Biochemist: The target is a TetR/AcrR family transcriptional regulator from Maricaulis.

Target sequence: MTGLRDRKKQALRQAIYDAGLQLFERDGYDAVSVAMITRELKIAKGTFFNHFPNKADILAEWYETTMMASLAAALPGGLSPIERLVERIHSGGAEAAKAPELWRAKNAEATRTASIQDAEYRVDTAFRACLLDEIQSAMQDRVWRSDVAPDALADLVAALATGTWREVMIANRVADARSLLNARLATLQQLCRIVSEPPKR

Starting binder: MSLKEKLEELLEEIKDIEESKKIIKKILREIPGLPKNFKKVMEDPVDNADDIGQLIVAIKTLLFILEKREKK

The predicted pose of the binder on its target:
């Protein structure tokens, strides 16, 4: 009895989440009210609020779960440190590019909506940690060497990545993202005097 | 039982926030191949979760990670 009721409650939560995202993409985030979502599903507003304090929490969950999973993707072997960084950065941006209306809504909410700000903080923190893992691995393997601290490099790469993705998304030039990332990271490598050495055999 | 199945069971029935945190963190630590700093940072939202909704986000995040790592 309890297990069946809990499964129905979680299935309903997922249905609310899916309907919200679908309506956000179809009608635009600002135009979609809780009433529109609940009418679509034939549920009471109270039922919505049992699962989500506001509609922004649906958008925050989409952003966090999608971005975190992209950061954790396994990368193929044989990539240089620059290539690994490009793939880490490109994976997340490519997922965001599949849902441009959700990405625009997330950015519009980011300056004023606590649940979005919290999701962004967690994603940004995980992103920097992922970049730091790549940089530290390259230095431990003696493939990279620099006087710049690994965490400082991760900060610079994160800022560069964020700026690059914002630029290509706004200009509708997502196809250029990989080449821009490669060129800009190569410039960063030069400016930070990162000396590349072949991997040990 | 697989890590994915454990997460799916937990997602269907979150009875206790603090016990769920322990289960989620144990599963996170058992996912093979996750980079060290990333794995450590992923524990903070679990530790700081105040309600079931925040735990659901953490569980779904781990499920998506497992799914991404299984695909080619």
């Amino acid at each position: 009895m309890t297990g069946l009721r809990d499964r129905k409650k979680q299935a309903l939560r997922q249905a609310i989440y899916d309907a919200g995202l679908q309506l956000f993409e179809r009608d635009g985030y600002d135009a979609v009210s809780v009433a529109m979502i609940t009418r679509e599903l034939k549920i009471a507003k109270g039922t919505f609020f049992n699962h989500f304090p506001n509609k922004a929490d649906i958008l925050a969950e989409w952003y966090e779960t999608t971005m975190m999973a992209s950061l954790a993707a396994a990368l193929p072997g044989g990539l240089s440190p620059i290539e690994r960084l490009v793939e880490r950065i490109h994976s997340g941006g490519a997922e965001a590019a599949k849902a441009p209306e959700l990405w625009r809504a997330k950015n519009a909410e980011a300056t004023r909506t606590a649940s979005i700000q919290d999701a962004e903080y967690r994603v940004d923190t995980a992103f920097r940690a992922c970049l730091l893992d790549e940089i530290q691995s390259a230095m431990q393997d003696r493939v990279w060497r620099s006087d710049v601290a690994p965490d400082a490099l991760a900060d610079l790469v994160a800022a560069l990545a964020t700026g690059t993705w914002r630029e290509v998304m706004i200009a509708n030039r997502v196809a250029d993202a990989r080449s821009l990332l490669n060129a800009r990271l190569a410039t960063l490598q030069q400016l930070c005097r990162i000396v590349s050495e072949p991997p040990k055999r | 039982m697989s890590l994915k199945e454990k997460l799916e069971e937990l997602l269907e029935e979150i009875k206790d926030i603090e016990e769920s945190k322990k289960i989620i963190k144990k599963i996170l630590r058992e996912i093979p191949g996750l980079p060290k700093n990333f794995k450590k940072v992923m524990e903070d939202p679990v530790d700081n979760a105040d309600d079931i909704g925040q735990l659901i986000v953490a569980i779904k995040t781990l499920l998506f990670i497992l799914e991404k790592r299984e695909k080619k």

Structural biologist: None of these binders has been made or assayed, so every structure and outcome is a prediction.

Biochemist: The first round pairs p.Pro35Leu with p.Thr61Ile. What happens?

Structural biologist: The variant is a far poorer predicted binder, so the starting design remains the current lead. There, the binder's loop residue Pro35 rests against target Asp133, and its Thr61, in helix 4, against target Met68. The variant has no reliable placement, so contacts cannot explain the loss.

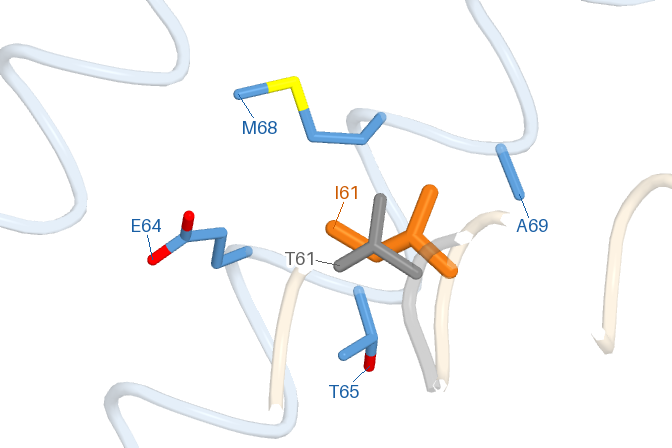
The p.Thr61Ile variant overlaid on the earlier pose near target Thr65 and Met68, with the old side chain gray, the new orange and target residues blue. The close-ups each come from a single predicted structure, whose polar contacts are dashed; the text goes by what most predictions agree on, which may be fewer bonds.

Biochemist: What about p.Leu34Gly, p.Pro35Lys and p.Lys60Arg?

Structural biologist: That combination is inferior by the score. In helix 4, binder Arg60 keeps lysine's hydrogen bond to target Gln14 and salt bridge to target Glu61, but no longer packs against that glutamate. Binder Lys35 adds a hydrogen bond to target Ser137, while Gly34, like the leucine, only grazes the target. Glycine may loosen the loop.

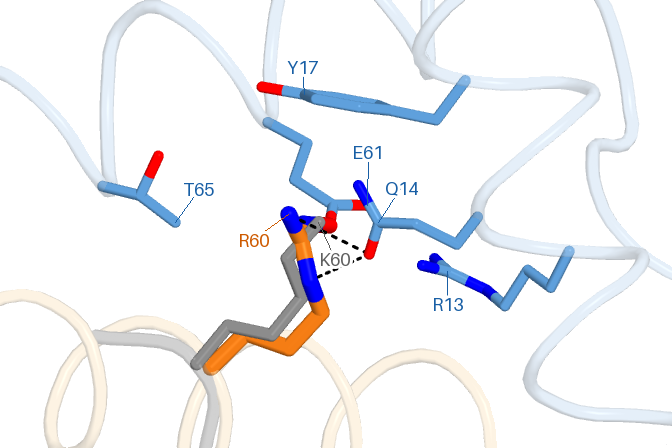
The p.Lys60Arg change beside target Arg13, Gln14 and Glu61.

Biochemist: And p.Asn37Gly with p.Thr61Ile?

Structural biologist: This is a poorer predicted binder. The binder's Asn37, in helix 3, packs against target Ala129 and Asp133 and hydrogen-bonds to target Asp133 and Gln136. Glycine retains only the backbone bond to Asp133. Binder Ile61 reaches target Thr65 as well as Met68, but that probably cannot replace the lost amide.

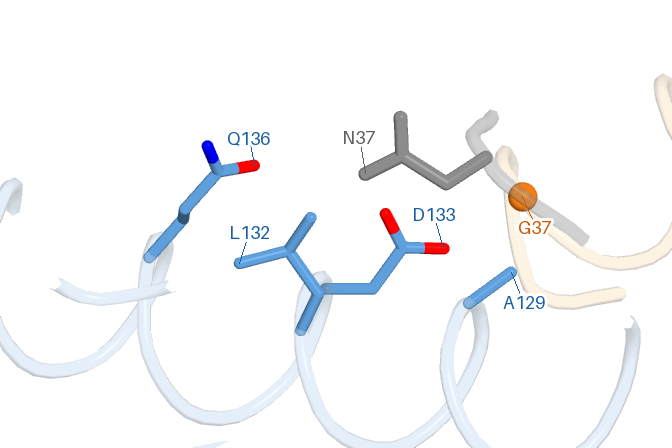
The p.Asn37Gly change near target Ala129, Asp133 and Gln136.

Biochemist: How do p.Asn37His and p.Phe38Trp fare?

Structural biologist: By the score, they are far inferior. Binder His37 preserves asparagine's packing but none of its hydrogen bonds. Next door, Trp38 gives up phenylalanine's contacts with target Leu71, Ala126 and Asp133, and meets target Met68 and Cys130 instead. The larger rings may disturb how helix 3 sits.

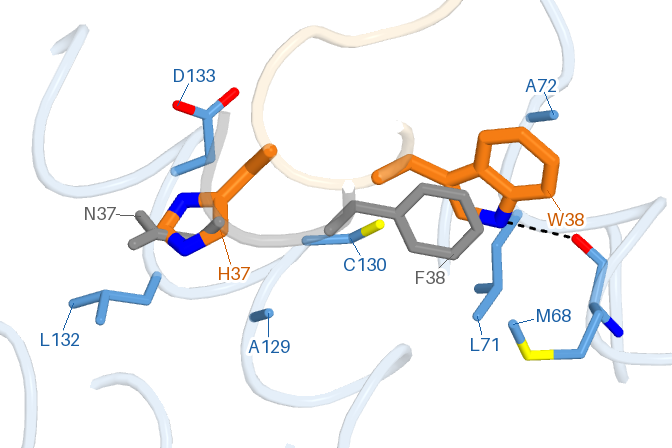
The p.Phe38Trp and p.Asn37His changes among target Met68, Ala72, Cys130 and Asp133.

Biochemist: Next come p.Lys60His and p.Lys68Gln.

Structural biologist: They yield a poorer predicted binder. Binder His60 hydrogen-bonds to target Glu61, but the salt bridge and the bond to target Gln14 disappear. Further along helix 4, Gln68 still touches target Ala69 but loses lysine's salt bridge to target Glu95. Positive charge opposite these glutamates seems useful.

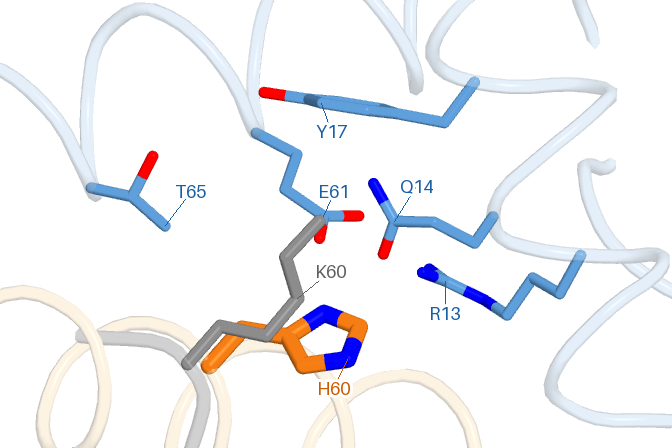
The p.Lys60His change near target Gln14 and Glu61.

Biochemist: What comes of p.Glu13Tyr with p.Arg69Met?

Structural biologist: The pair is much inferior by the score. In helix 1, binder Tyr13 removes a like-charge clash with target Asp6, touches target Gly3 and hydrogen-bonds to target Arg7. However, binder Met69 cannot make arginine's hydrogen bond to the backbone of target Ala72, and binder Asn37 loses part of its bonding. Those losses may outweigh the gains.

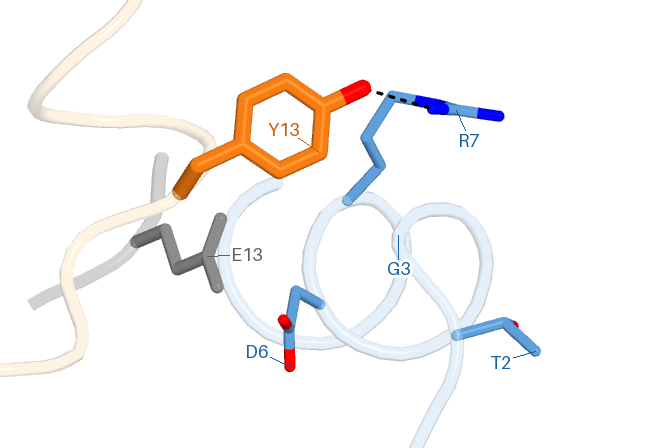
The p.Glu13Tyr change beside target Gly3, Asp6 and Arg7.

Biochemist: And p.Glu12Ala, p.Lys15Asn and p.Lys72Gln?

Structural biologist: This is a better predicted binder and becomes the current lead, carrying all three forward. Binder Ala12 keeps glutamate's packing on target Arg7 and adds a backbone-to-backbone hydrogen bond. Neither lysine has a stable contact, whereas binder Asn15 bonds to target Asp6 and terminal Gln72 touches target Ala74. Binder Glu13 also escapes its repulsion and forms a salt bridge with target Arg7. Helix 1 seems better seated, though no single change can be credited.

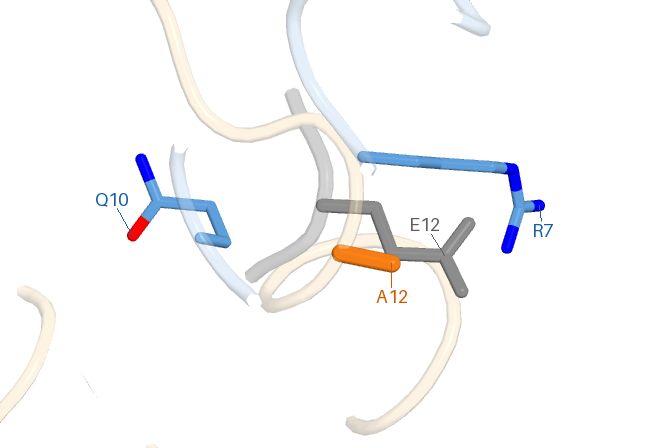
The p.Glu12Ala change near target Arg7 and Gln10.

Biochemist: Where do p.Glu9Gln, p.Ile14Ala and p.Lys36Arg take us?

Structural biologist: To a poorer predicted binder than the current lead. Neutral binder Gln9 loses glutamate's salt bridge with target Arg7, and short Ala14 hardly reaches target Gln10, where isoleucine packs. Binder Arg36, like lysine, only skims target Asp133. The weakened contacts around helix 1 are the likelier cause.

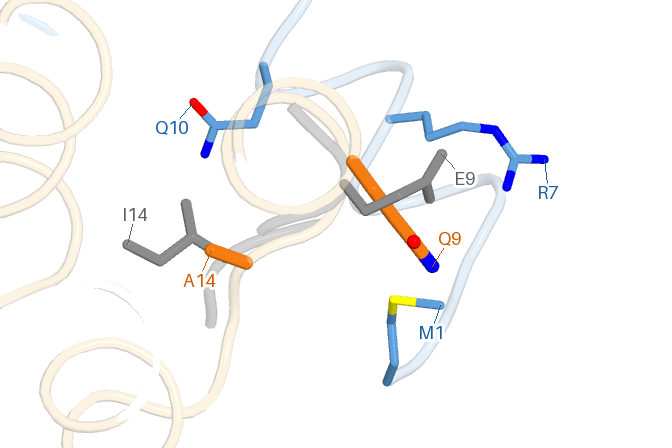
The p.Ile14Ala and p.Glu9Gln changes near target Arg7 and Gln10.

Biochemist: What about p.Glu9Pro, p.Val41Ser and p.Val57Phe?

Structural biologist: The result is far inferior by the score, with no dependable binding arrangement. In the current lead, binder Glu9 pairs with target Arg7, binder Val41 covers target Thr125, Ala126 and Ala129, and binder Val57 meets target Glu61 and Glu64. Proline could disrupt helix 1, serine offers less nonpolar surface, and phenylalanine may be too bulky.

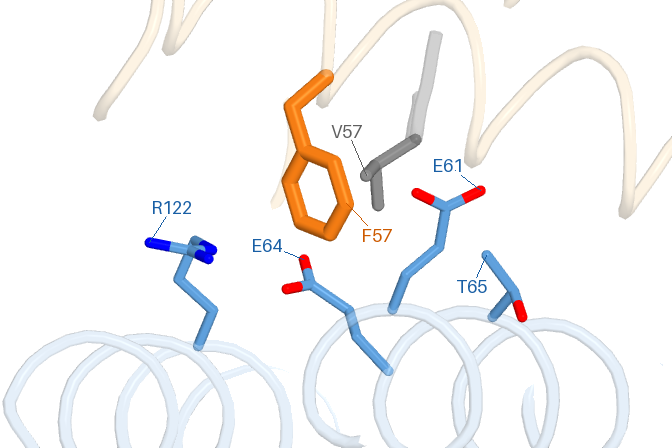
The p.Val57Phe change near target Glu61, Glu64 and Arg122.

Biochemist: And p.Leu11Val with p.Val57Leu?

Structural biologist: That makes a much poorer predicted binder. Binder Leu57 packs on the same glutamates as valine, and Val11 touches target Gln10 more than leucine does, so local contacts don't explain it. Elsewhere, binder residues 13 to 15 lose packing or bonding to target Arg7, Gln10 and Asp6, suggesting a shift.

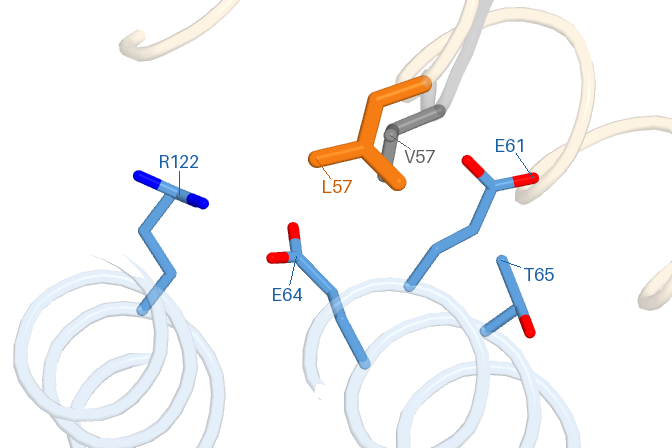
The p.Val57Leu change beside target Glu61 and Glu64.

Biochemist: How about p.Ile56Ser and p.Gln72Met?

Structural biologist: The score rates this far inferior. Binder Ile56, in helix 4, lies against target Arg13, which serine scarcely reaches. Binder Met72 keeps glutamine's contact with target Ala74, and binder residues 13 to 15 again lose contacts. Arginine's long aliphatic stem plausibly favors a sizeable nonpolar partner.

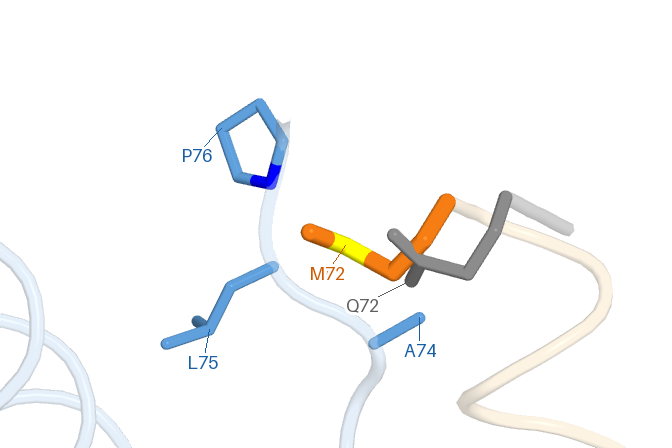
The p.Gln72Met change near target Ala74, Leu75 and Pro76.

Biochemist: Then p.Leu34Tyr, p.Met42Gln and p.Phe64His?

Structural biologist: Together they give a far poorer predicted binder, whose position on the target is uncertain. In the current lead, binder Leu34 brushes target Ala72, binder Met42 packs on target Met68, and binder Phe64 on target Thr65 and Ala69. Without trustworthy new contacts, the cause stays unresolved.

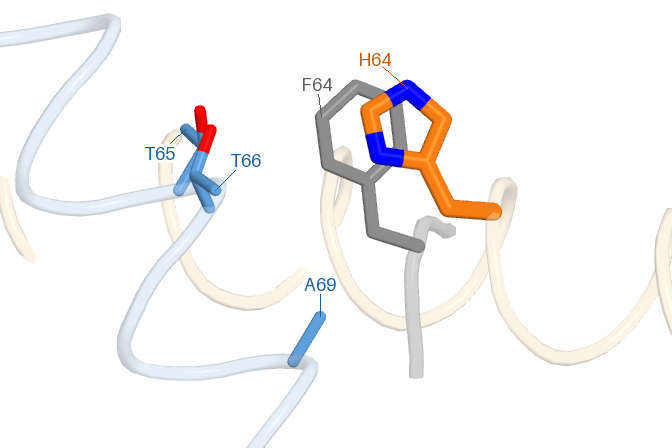
The p.Phe64His variant overlaid on the earlier pose near target Thr65, Thr66 and Ala69.

Biochemist: What do p.Glu9Gly and p.Lys60Glu do?

Structural biologist: They leave the design greatly inferior by the score. Binder Gly9 forfeits the salt bridge to target Arg7, and binder Glu13 loses its own. Binder Glu60 hydrogen-bonds to target Gln10 but faces target Glu61, turning lysine's attraction into repulsion. Charge pairing probably matters at both sites.

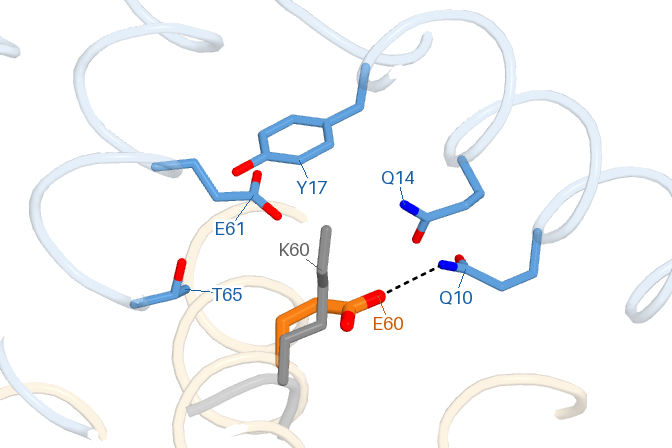
The p.Lys60Glu change near target Gln10, Gln14 and Glu61.

Biochemist: And p.Glu13Tyr, p.Leu34Met and p.Val57Arg?

Structural biologist: This is a substantially poorer predicted binder. Binder Tyr13 keeps glutamate's packing but loses the salt bridge to target Arg7, while Met34 remains peripheral. Binder Arg57 gains salt bridges to target Glu61 and Glu64, yet approaches the positive target Arg122. A long side chain may fit badly here despite those attractions.

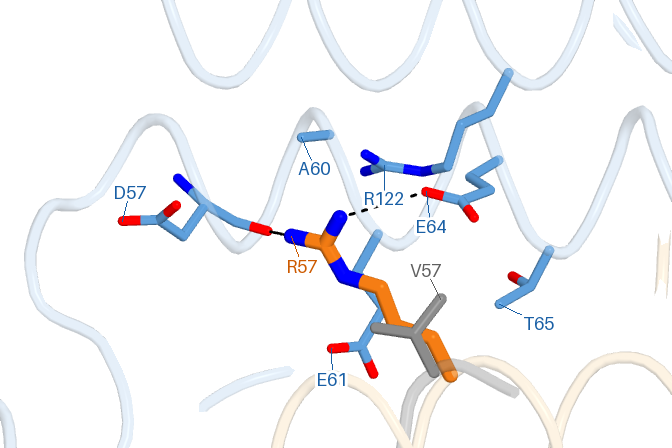
The p.Val57Arg change among target Glu61, Glu64 and Arg122.

Biochemist: What of p.Glu13Tyr, p.Val57Lys and p.Lys68Asn?

Structural biologist: By the score, that set is far inferior. Binder Lys57 pairs with target Glu64 but also nears target Arg122. Binder Tyr13 has a hydrogen bond to target Arg7 in place of the salt bridge. Shorter Asn68 loses the bridge to target Glu95 and most of lysine's packing. The new ion pair apparently fails to compensate.

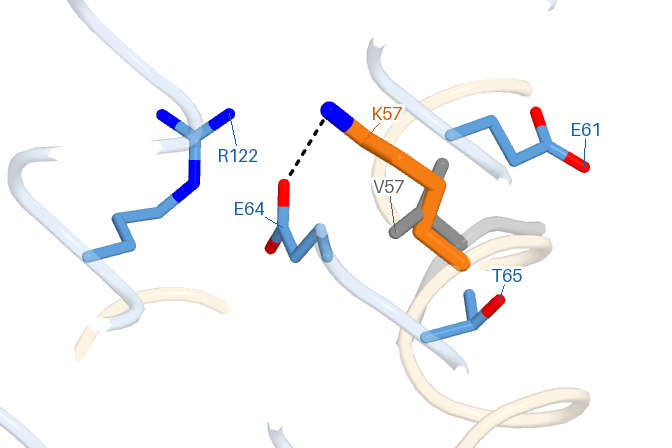
The p.Val57Lys change near target Glu61, Glu64 and Arg122.

Biochemist: How does p.Pro35Leu do alongside p.Pro45Ile?

Structural biologist: It is superior by the score, and both changes enter the current lead. Binder Leu35 extends proline's contact with target Asp133 to target Arg88 and Cys130. Binder Ile45 keeps the packing on target Arg122, although binder residues 38, 41 and 42 shed some contacts. Leucine's reach may help, but it also appears in the first round's far poorer predicted binder, so context seems to matter.

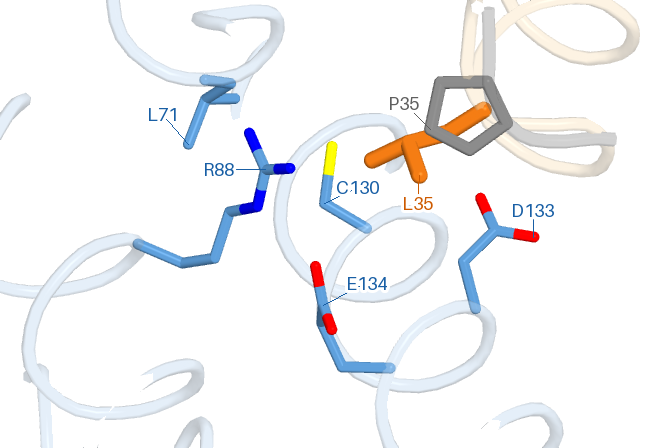
The p.Pro35Leu change among target Arg88, Cys130 and Asp133.

Biochemist: And p.Leu11Lys, p.Val57Ile and p.Phe64Glu?

Structural biologist: The variant is about level by the score, so the current lead stays. Binder Ile57 keeps valine's contacts, perhaps because both branch close to the backbone. Binder Lys11 remains marginal, and binder Glu64 keeps target Ala69 but loses target Thr65. Binder Ile14 and Asn15 also lose contacts, with no evident net cost.

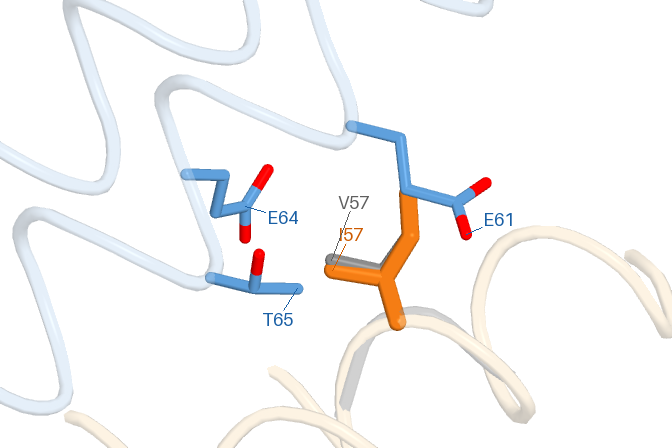
The p.Val57Ile change beside target Glu61, Glu64 and Thr65.

Biochemist: Which design is best overall?

Structural biologist: The one combining p.Glu12Ala, p.Lys15Asn, p.Pro35Leu, p.Pro45Ile and p.Lys72Gln. It is a better predicted binder than the start, with a confidently modelled interface.

Final binder: MSLKEKLEELLAEINDIEESKKIIKKILREIPGLLKNFKKVMEDIVDNADDIGQLIVAIKTLLFILEKREKQ

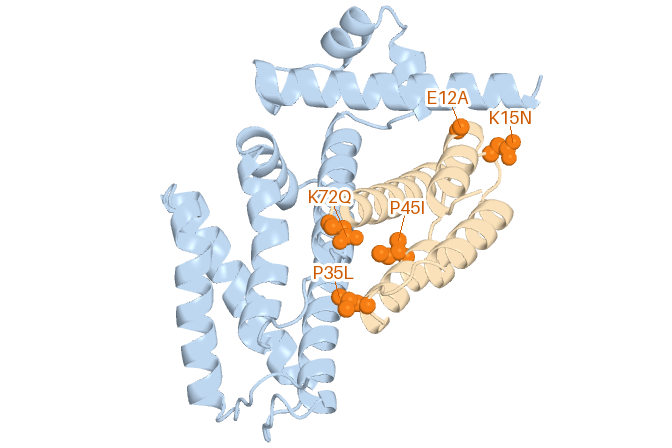
The final complex, with the target pale blue, the binder pale orange and side chains that differ from the start as orange spheres.

Biochemist: What does this target want from a binder?

Structural biologist: Changes always come in groups here, so individual preferences are inferences. Around helix 1, the predictions favor binder glutamates at 9 and 13 facing target Arg7, with small Ala12, nonpolar Ile14 and hydrogen-bonding Asn15 nearby. Around helix 3, they favor binder Asn37 bonding to target Asp133 and Gln136, surrounded by nonpolar Leu35, Phe38, Val41 and Ile45.

On helix 4, they favor binder Ile56 against target Arg13, valine or isoleucine at 57, lysines at 60 and 68 for target Glu61 and Glu95, and Arg69 for the backbone of target Ala72. Binder position 64 seems more tolerant, accepting glutamate in one combination.

The predictions discourage removing those salt bridges, replacing binder Asn37 or Lys60, enlarging Phe38, and placing tyrosine at 13 or leucine, phenylalanine or long basic side chains at 57.